Q: What chemical problem does the Bradyrhizobium protein Blr8002 pose for an antibody?

A: The site mixes aromatic side chains with acidic and basic ones, so a binder must cover greasy surface while accommodating both charges. All structures and outcomes here are computed predictions, not laboratory measurements.

Q: These are the sequences, numbered sequentially along each chain.

Target: MELWMRALIIDPFKKEIREFEIEKSLCAYQAAVGGFIEFAVFIDRRDVLYVADLAKWPERFLVGAQRSYSGCGLVIGTTRDGDAAPAKVSADALRGVVRFP

Starting antibody: VH: QVQLVQSGAEVKKPGESLKISCKGSGYSFTEHWIGWVRQKPGKGLEWVGIIFAGYSKTRYSPSFQGLVTFSADKSSSTAYLQWSSLQASDTAIYYCARTWTQFGPDALGVWGQGTTVTVSS VL: QSVLTQPPSASGTPGQRVTISCSGGSSNVGVDSINWYQQLPATAPKLLIYNYDIRPSGVSDRFSGSKSGTSASLAISGLQSVDEADYFCAALDTNLRRILFGGGTKLTVL

A model of the two together, with the target as the first chain:
Amino acid sequence: MELWMRALIIDPFKKEIREFEIEKSLCAYQAAVGGFIEFAVFIDRRDVLYVADLAKWPERFLVGAQRSYSGCGLVIGTTRDGDAAPAKVSADALRGVVRFP
Amino acid sequence: QVQLVQSGAEVKKPGESLKISCKGSGYSFTEHWIGWVRQKPGKGLEWVGIIFAGYSKTRYSPSFQGLVTFSADKSSSTAYLQWSSLQASDTAIYYCARTWTQFGPDALGVWGQGTTVTVSS
Amino acid sequence: QSVLTQPPSASGTPGQRVTISCSGGSSNVGVDSINWYQQLPATAPKLLIYNYDIRPSGVSDRFSGSKSGTSASLAISGLQSVDEADYFCAALDTNLRRILFGGGTKLTVL
């Protein structure tokens, strides 16, 4: 059982995307997004973007044309059966679909 | 193996209260959402809402807001759906289901067998 | 109001390929992540496809999903009598964080 996995953080406060290792725990996930974690959208086939529920920070990021989120986003992977897994998307690929307004 | 087992069928009269249960096993109960879905006789599926068992954080469909209450008991890994005053229109099968991803609300991946609730005078 | 529209029925003969559509109207802003459920007679629904085209473990590869704009389709290839069931699409309304179900499609295998 791996206790840590590759993840990415989308940080609109610093306007950057960072790779890091995150502990496989609800507490770690919620610390990364700064609140109660909630599903936002699939980034690709199996990577998922999570954000803080009811986030109200003015700092935002966009995914694609029309999806806007407040505060930090956490990207981690998902097995085909819904379990948490290491993120597969590269930081460069994620930068290609994320904008900081 | 992830499994949800629901309580047995209920026959009630209008105005009576009811609490039905959904016991989860084979997964970390406190780290997943449980959704509730209604299916009236001969009709489709209606989303009632979801509860995150770890914090008892709830989100109700607007159609059910104020009409039902969700709760969860961590020690028994059981989620509950509760009415304070049943109406005949509550007659339906009620399913519980665990969300597919850990932090829904997304697809409903594992379903209980359903609890038939009949409300008649 | 947000609505997912499915044909009320579909039919095919064994061995054929059948598709079932699921369309959101233009007013379904924020609707995404279409999922498909199979409900065999007198049983609970079962997740067949999530996020348009991802098949969970244990689901036959005869089932596939696709996306076109705000619409989705479920395809069943090599149709078998055991596929006779109700099929529901569902979407996540990402703005309101709630699940919307389609009205369902009754598939008959002739």
């Amino acid at each position: 059982m791996e206790l840590w996995m590759r993840a990415l953080i989308i940080d609109p406060f610093k306007k950057e995307i960072r790779e890091f290792e995150i502990e496989k725990s609800l507490c770690a996930y919620q610390a990364a997004v700064g609140g109660f974690i909630e599903f936002a959208v699939f980034i690709d086939r199996r990577d998922v973007l999570y954000v803080a529920d009811l986030a109200k920070w003015p700092e935002r990021f966009l995914v694609g044309a029309q999806r806007s989120y407040s505060g930090c986003g956490l990207v981690i992977g998902t097995t085909r059966d819904g379990d948490a897994a290491p993120a597969k998307v590269s930081a460069d690929a994620l930068r290609g679909v994320v904008r900081f307004p | 193996q992830v499994q949800l087992v629901q309580s047995g069928a209920e026959v009630k009269k209008p105005g009576e209260s009811l609490k039905i249960s959904c016991k989860g096993s084979g997964y970390s109960f406190t780290e997943h959402w449980i959704g509730w879905v209604r299916q009236k006789p001969g009709k489709g599926l209606e989303w009632v809402g979801i509860i995150f068992a770890g914090y008892s954080k709830t989100r109700y469909s607007p159609s059910f807001q104020g009409l039902v209450t969700f709760s969860a008991d961590k020690s028994s890994s059981t989620a509950y759906l509760q009415w304070s005053s049943l109406q005949a229109s509550d007659t339906a099968i009620y399913y519980c289901a665990r969300t597919w991803t850990q932090f829904g609300p997304d697809a409903l991946g594992v379903w209980g067998q359903g609890t038939t609730v009949t409300v008649s005078s | 109001q947000s609505v997912l529209t499915q044909p009320p029925s579909a039919s095919g003969t064994p061995g054929q390929r059948v598709t079932i559509s699921c369309s959101g109207g233009s007013s379904n802003v924020g609707v995404d992540s279409i999922n498909w459920y199979q409900q065999l007679p007198a049983t609970a629904p079962k997740l067949l496809i999530y996020n348009y085209d991802i098949r969970p473990s244990g689901v036959s590869d005869r089932f596939s999903g696709s996306k076109s704009g705000t619409s989705a389709s479920l395809a069943i290839s090599g149709l078998q009598s055991v596929d006779e069931a109700d099929y529901f699409c569902a979407a996540l309304d990402t703005n309101l964080r709630r699940i919307l179900f389609g009205g369902g499609t009754k598939l008959t295998v002739l």

Would changing heavy-chain tryptophan 100 to tyrosine and phenylalanine 103 to glutamine, plus light-chain serine 57 to asparagine, hurt binding?

A: Yes, it's predicted to hurt badly, leaving no reliable pose. Originally, Phe103 nestles among target Leu26, Tyr29, Ile37 and Tyr50, Trp100 covers target residues 80–82, and Ser57 hydrogen-bonds to target Asp81. Polar glutamine probably suits that greasy pocket poorly.

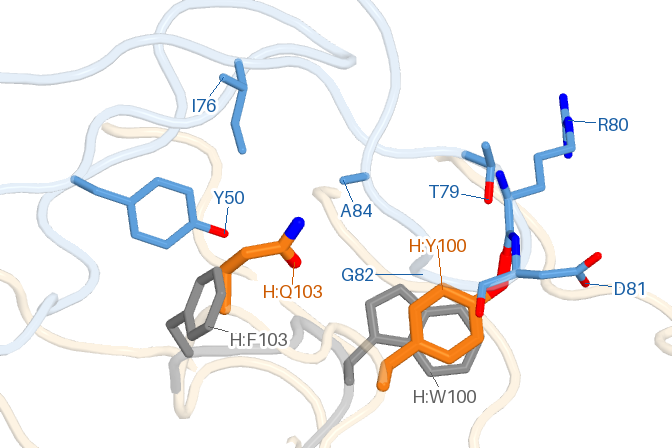
Heavy-chain Gln103 and Tyr100 with target Tyr50, Arg80 and Asp81 (old side chains gray, new orange, target blue). These views use one predicted model apiece and draw its polar contacts as dashes; the text goes by what most predictions agree on, which may be fewer bonds.

Q: How's binding affected by heavy-chain tyrosine 55 to glutamine and glycine 104 to serine, plus light-chain isoleucine 54 to valine?

A: Positively, by prediction; this becomes the baseline. Gln55 preserves tyrosine's contacts with target Gln30 and Phe36. Ser104 rests on target Phe39, which glycine only grazed, and Val54 settles against target Arg45, Arg46 and Arg80. A closer fit may explain the gain.

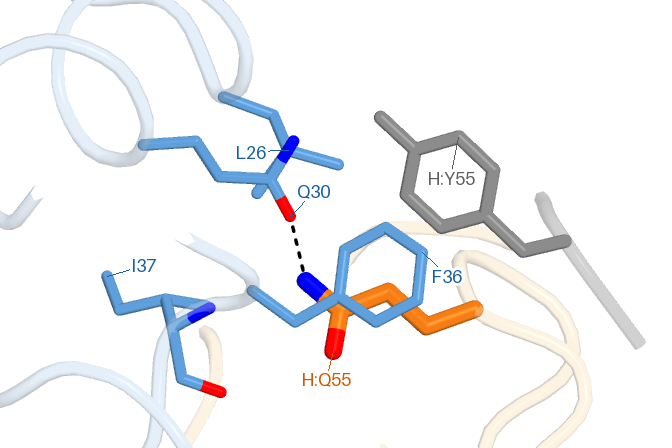
Heavy-chain tyrosine 55 to glutamine, with target Gln30 and Phe36.

Q: Verdict on heavy-chain phenylalanine 103 to proline with light-chain arginine 97 to lysine?

A: Predicted to be very detrimental. Proline misses target Leu26 and Tyr29, probably underfilling the pocket. Arginine bridges target Glu38 and Asp53, whereas lysine holds only Asp53.

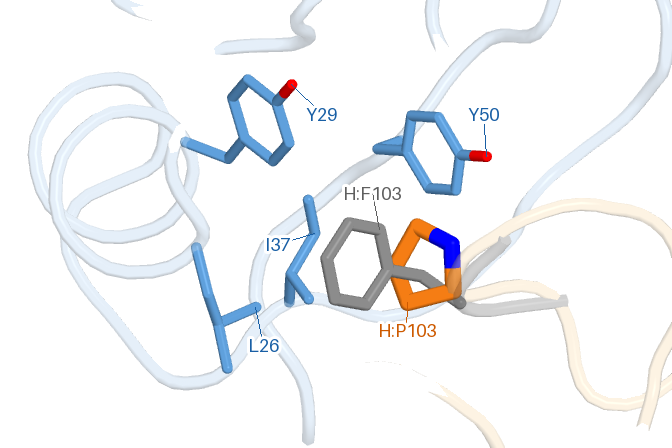
Heavy-chain phenylalanine 103 to proline, with target Leu26, Tyr29, Ile37 and Tyr50.

Q: Is binding worse or better with heavy-chain threonine 99 to serine and threonine 101 to isoleucine, plus light-chain aspartate 32 to glycine?

A: Neither; it's predicted to be about unchanged, so the baseline stays. Ile101 gains packing on target Phe42, perhaps offsetting the loss of Asp32's salt bridge to target Arg67. Position 99 makes no lasting contact either way.

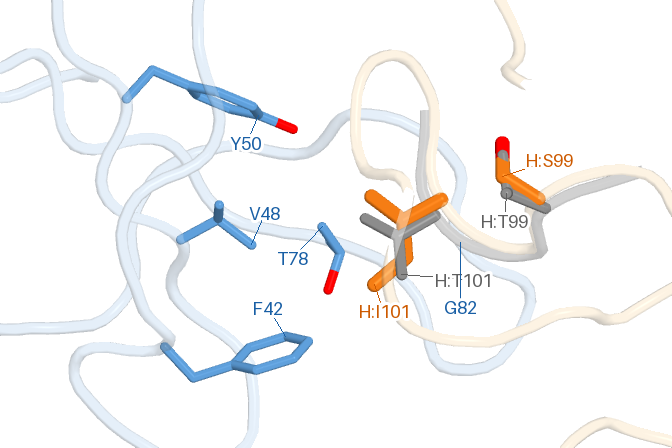
Heavy-chain Ile101 and Ser99, with target Phe42, Val48 and Thr78.

Q: Does the variant with heavy-chain threonine 101 to aspartate and serine 104 to glycine, plus light-chain arginine 97 to proline, hold on more tightly?

A: Seemingly not; its predicted grip loosens drastically, with no dependable pose. Proline cannot replace Arg97's salt bridges, glycine lacks the side chain that meets target Phe39, and aspartate brings charge near greasy target Phe42 and Val48.

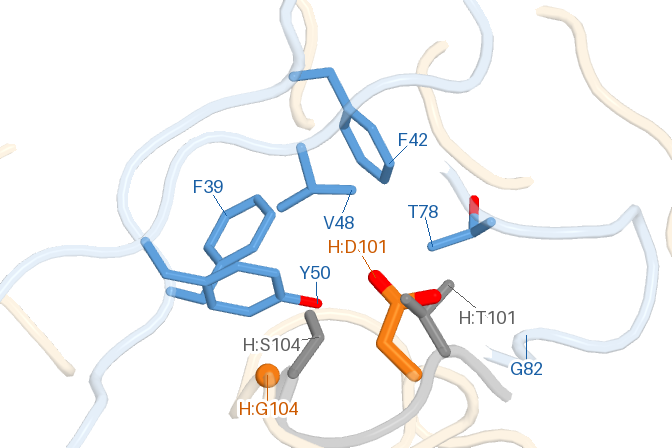
Heavy-chain Asp101 and Gly104, with target Phe39, Phe42 and Val48.

Q: Is the interaction likely to be reinforced by heavy-chain glutamine 55 to tyrosine, tryptophan 100 to proline and threonine 101 to leucine?

A: No, it's predicted to be severely undermined. Tyr55 keeps glutamine's contacts and Leu101 adds packing, but proline forfeits tryptophan's hydrogen bond to the target's Arg80 backbone and only brushes Asp81. That loss is the likeliest cause.

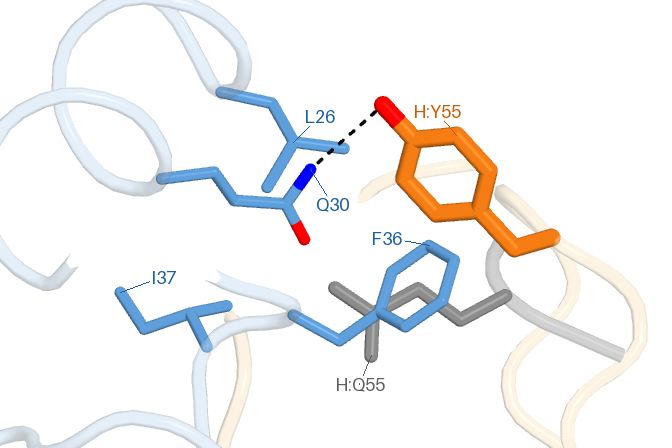
Heavy-chain glutamine 55 to tyrosine, with target Gln30 and Phe36.

Q: Would light-chain aspartate 32 to tryptophan and arginine 97 to leucine hurt binding?

A: Yes, it's predicted to hurt greatly. Trp32 finds no stable partner, and Leu97 touches target Glu38 without balancing its charge. Both positions lose their salt bridges; since an earlier variant tolerates losing Asp32, Arg97 probably matters more.

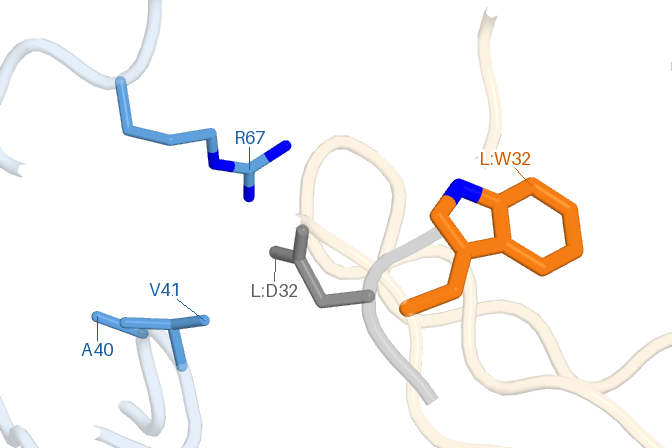
Light-chain aspartate 32 to tryptophan, with target Val41 and Arg67.

Q: How's binding affected by heavy-chain arginine 59 to asparagine, plus light-chain valine 31 to glutamine and serine 57 to arginine?

A: Very negatively, in the prediction. Arg57 trades serine's hydrogen bonds to target Asp81 for a salt bridge, and position 31 stays peripheral. Target Glu38 loses its bridges to heavy-chain Arg59 and Lys57, plausibly the greater cost.

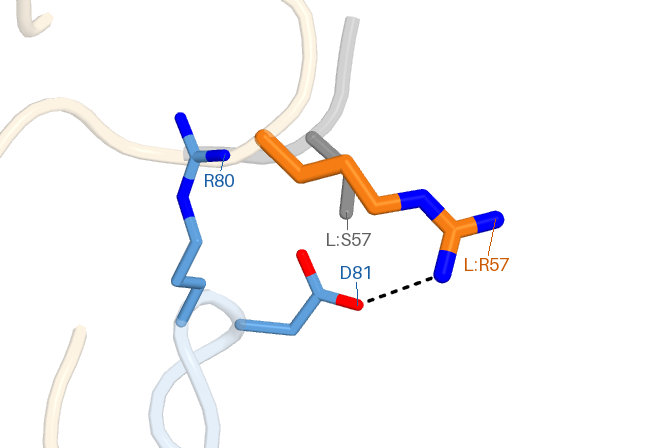
Light-chain serine 57 to arginine, with target Arg80 and Asp81.

Q: Verdict on heavy-chain tryptophan 100 to phenylalanine with light-chain serine 33 to aspartate?

A: Strongly detrimental, as modelled. Phenylalanine covers target residues 80–82 but lacks the ring NH that bonds to Arg80's backbone. Asp33 puts charge near target Phe39 and Phe42. Either could be responsible.

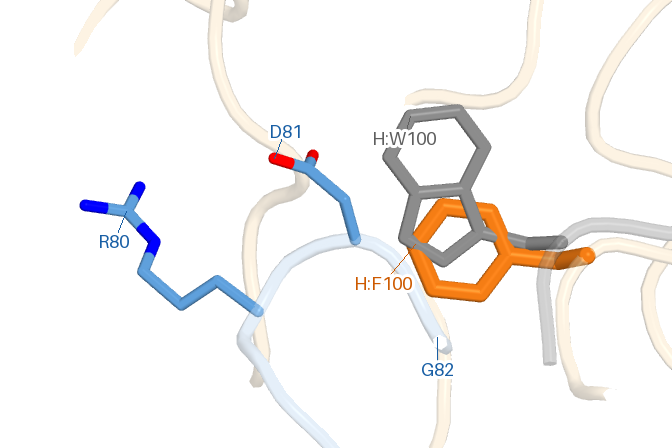
Heavy-chain tryptophan 100 to phenylalanine, with target Arg80, Asp81 and Gly82.

Q: Is binding worse or better with heavy-chain aspartate 106 to isoleucine, plus light-chain tyrosine 50 to aspartate and serine 57 to tyrosine?

A: Far worse by prediction, with no trustworthy pose. Asp106 only skims the target, but light-chain Tyr50, a framework residue, lies against target Phe42 and Arg80 and bonds to the Thr79 and Arg80 backbone. Aspartate is probably too short to substitute, and Ser57's bonds are also at stake.

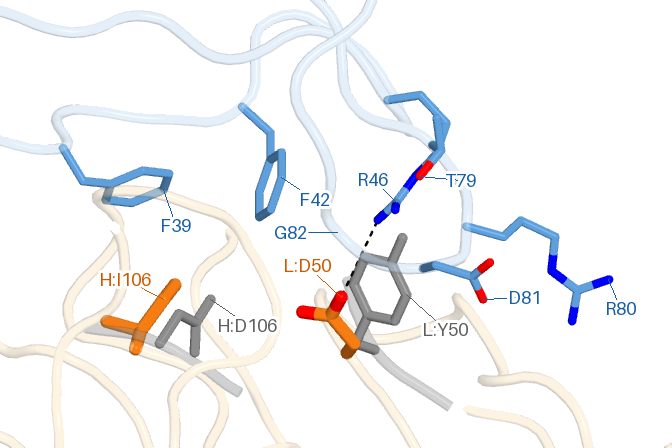
Light-chain Asp50 and heavy-chain Ile106, with target Phe42, Thr79 and Arg80.

Q: Does the variant with heavy-chain proline 105 to isoleucine and light-chain glycine 30 to aspartate hold on more tightly?

A: Seemingly not; its modelled grip loosens sharply. Asp30 swaps a backbone hydrogen bond to target Arg67 for a salt bridge, while Ile105 loses proline's contact with target Phe39. Replacing glycine and proline may reshape both loops.

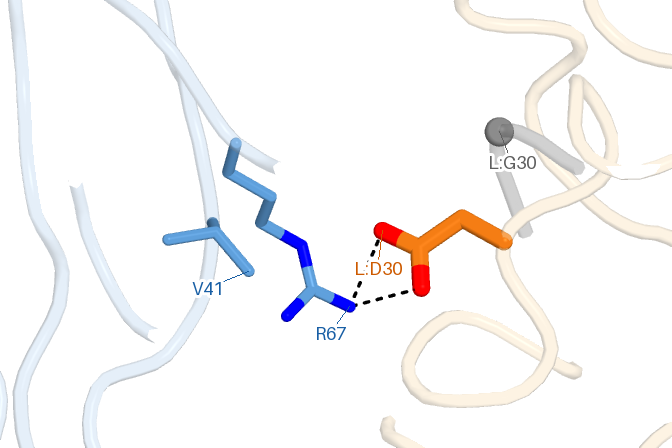
Light-chain glycine 30 to aspartate, with target Val41 and Arg67.

Q: Is the interaction likely to be reinforced by heavy-chain glutamine 102 to lysine and phenylalanine 103 to tyrosine?

A: No, it's predicted to be left much as is, and so is the baseline. Position 102 bonds to target Tyr50 and Gly82 through its backbone, which lysine preserves. Tyr103 fills the same pocket, also touching target Ile37.

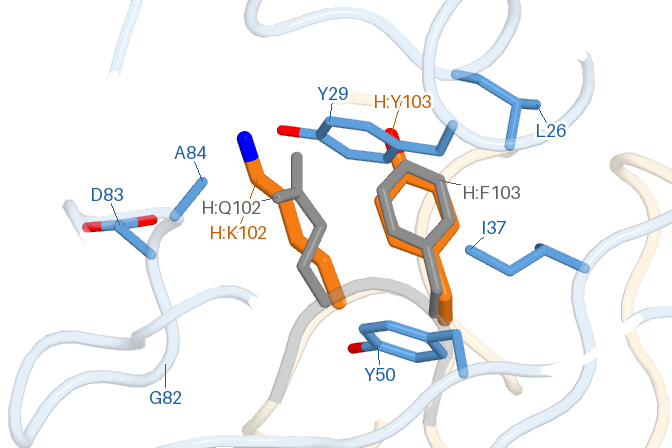
Heavy-chain Tyr103 and Lys102, with target Leu26, Tyr29, Ile37 and Tyr50.

Q: Would heavy-chain threonine 101 to isoleucine, phenylalanine 103 to tyrosine and aspartate 106 to alanine hurt binding?

A: No, it's actually predicted to help, and all three join the baseline. Ile101 meets target Phe42 and Tyr103 adds target Ile37. Both appear earlier in neutral variants, so removing Asp106's charge near Phe42 may matter, though no variant isolates it.

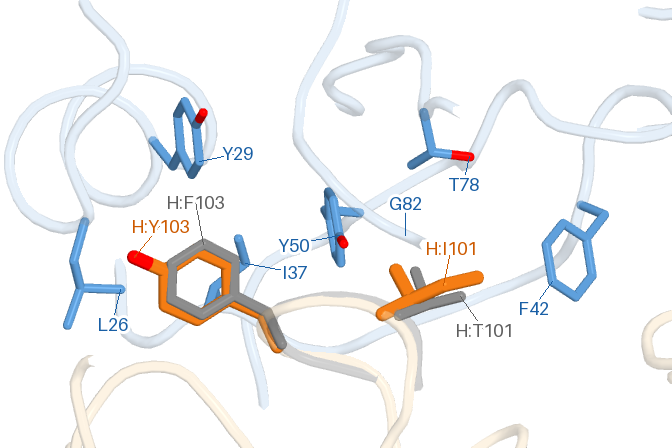
Heavy-chain Tyr103 and Ile101, with target Tyr29, Ile37 and Phe42.

Q: How's binding affected by heavy-chain threonine 99 to serine and proline 105 to aspartate?

A: Positively, as computed, giving a new baseline. Their own contacts don't explain it: Ser99 has no steady partner, and Asp105 loosens contact with target Phe39. The loop may resettle, since heavy-chain Ala106 now reaches Phe39 and Ile101 reaches target Gly82.

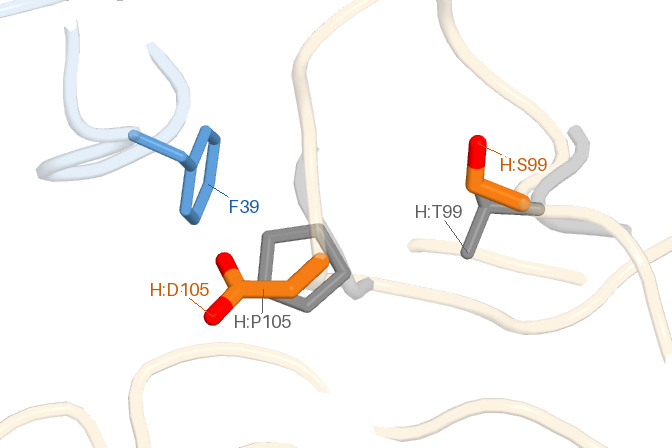
Heavy-chain Asp105 and Ser99, with target Phe39.

Q: Verdict on heavy-chain alanine 106 to asparagine, plus light-chain valine 31 to alanine and serine 57 to aspartate?

A: Predicted to be detrimental. Although Ala31 gains a backbone bond to target Arg67, Asn106 loses target Phe42, and Asp57 replaces hydrogen bonds to target Asp81 with likely repulsion.

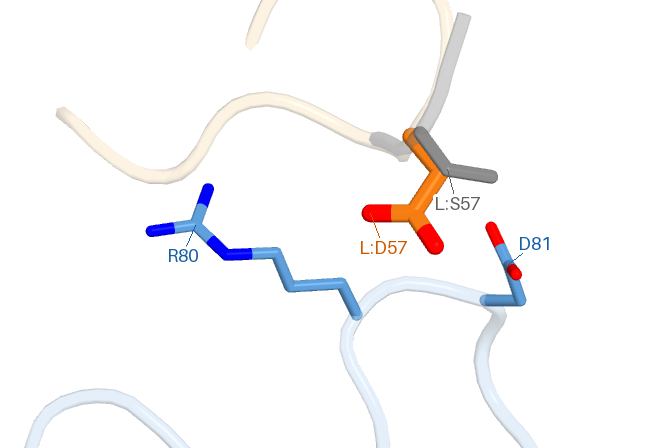
Light-chain serine 57 to aspartate, with target Arg80 and Asp81.

Q: Is binding worse or better with light-chain glycine 30 to glutamine, tyrosine 50 to isoleucine and valine 54 to alanine?

A: Worse, by prediction. Gln30 gains a hydrogen bond to target Arg67, apparently too little compensation. Ile50 retains target Phe42 but loses tyrosine's hydrogen bonds, and Ala54 falls short of target Arg45, Arg46 and Arg80.

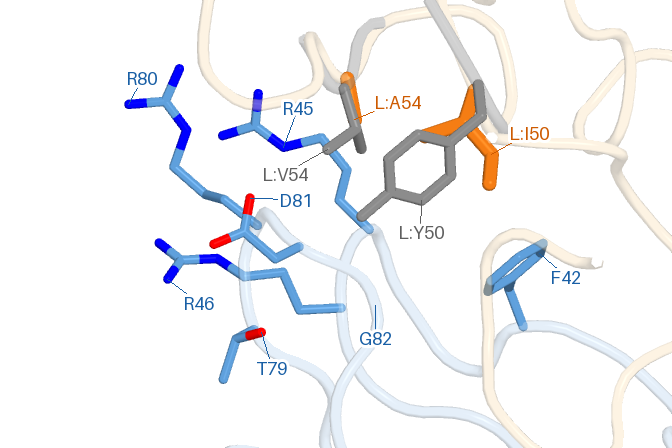
Light-chain Ile50 and Ala54, with target Phe42, Arg45, Arg46 and Arg80.

Q: Does the variant with heavy-chain serine 104 to asparagine and light-chain valine 54 to alanine hold on more tightly?

A: Seemingly not; its predicted grip loosens. Asn104 still contacts target Phe39, but Ala54 keeps only Arg45 of the target's arginine cluster, suggesting valine's extra bulk is useful.

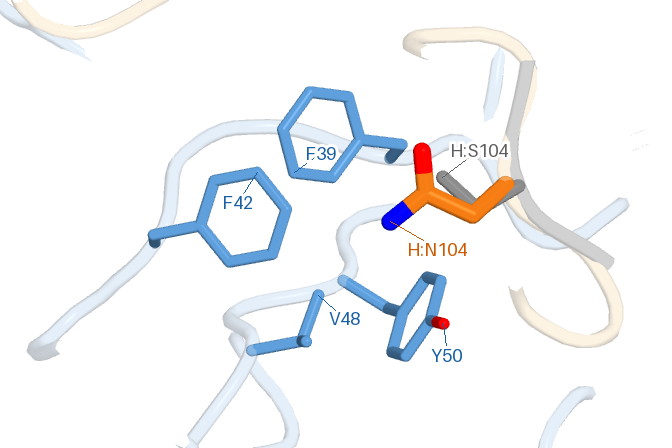
Heavy-chain serine 104 to asparagine, with target Phe39 and Phe42.

Q: Which design comes out best?

A: The baseline carrying heavy-chain Gln55, Ser99, Ile101, Tyr103, Ser104, Asp105 and Ala106, with light-chain Val54. It is predicted to bind far better than the start, with a confidently modelled interface.

Its sequence: VH: QVQLVQSGAEVKKPGESLKISCKGSGYSFTEHWIGWVRQKPGKGLEWVGIIFAGQSKTRYSPSFQGLVTFSADKSSSTAYLQWSSLQASDTAIYYCARSWIQYSDAALGVWGQGTTVTVSS VL: QSVLTQPPSASGTPGQRVTISCSGGSSNVGVDSINWYQQLPATAPKLLIYNYDVRPSGVSDRFSGSKSGTSASLAISGLQSVDEADYFCAALDTNLRRILFGGGTKLTVL

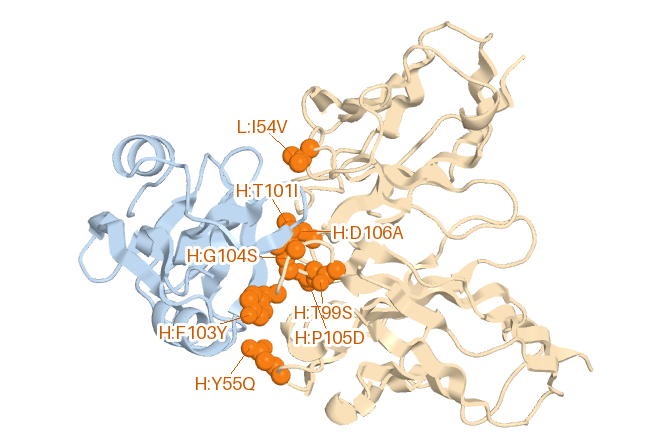
The final complex, target pale blue and binder pale orange, with changed side chains as orange spheres.

Q: What does this target want from a binder?

A: Every variant combines changes, so individual roles are inferences. In the heavy chain's third binding loop, the predictions favor an aromatic at 103 for the target's Leu26, Tyr29 and Tyr50 pocket, tryptophan at 100 for its Arg80 backbone, and isoleucine at 101 with small residues at 104 and 106 against its Phe39 and Phe42.

In the light chain, they favor Tyr50 for packing and hydrogen bonding, Val54 against the target's arginines, and Ser57 beside its Asp81. Light-chain Arg97 and heavy-chain Arg59 and Lys57 supply positive charge for target Glu38 and Asp53.

They disfavor removing those arginines, shrinking the aromatic anchors, or adding acid beside target Phe42 or Asp81. A new salt bridge does not guarantee a predicted gain when established contacts are lost with it.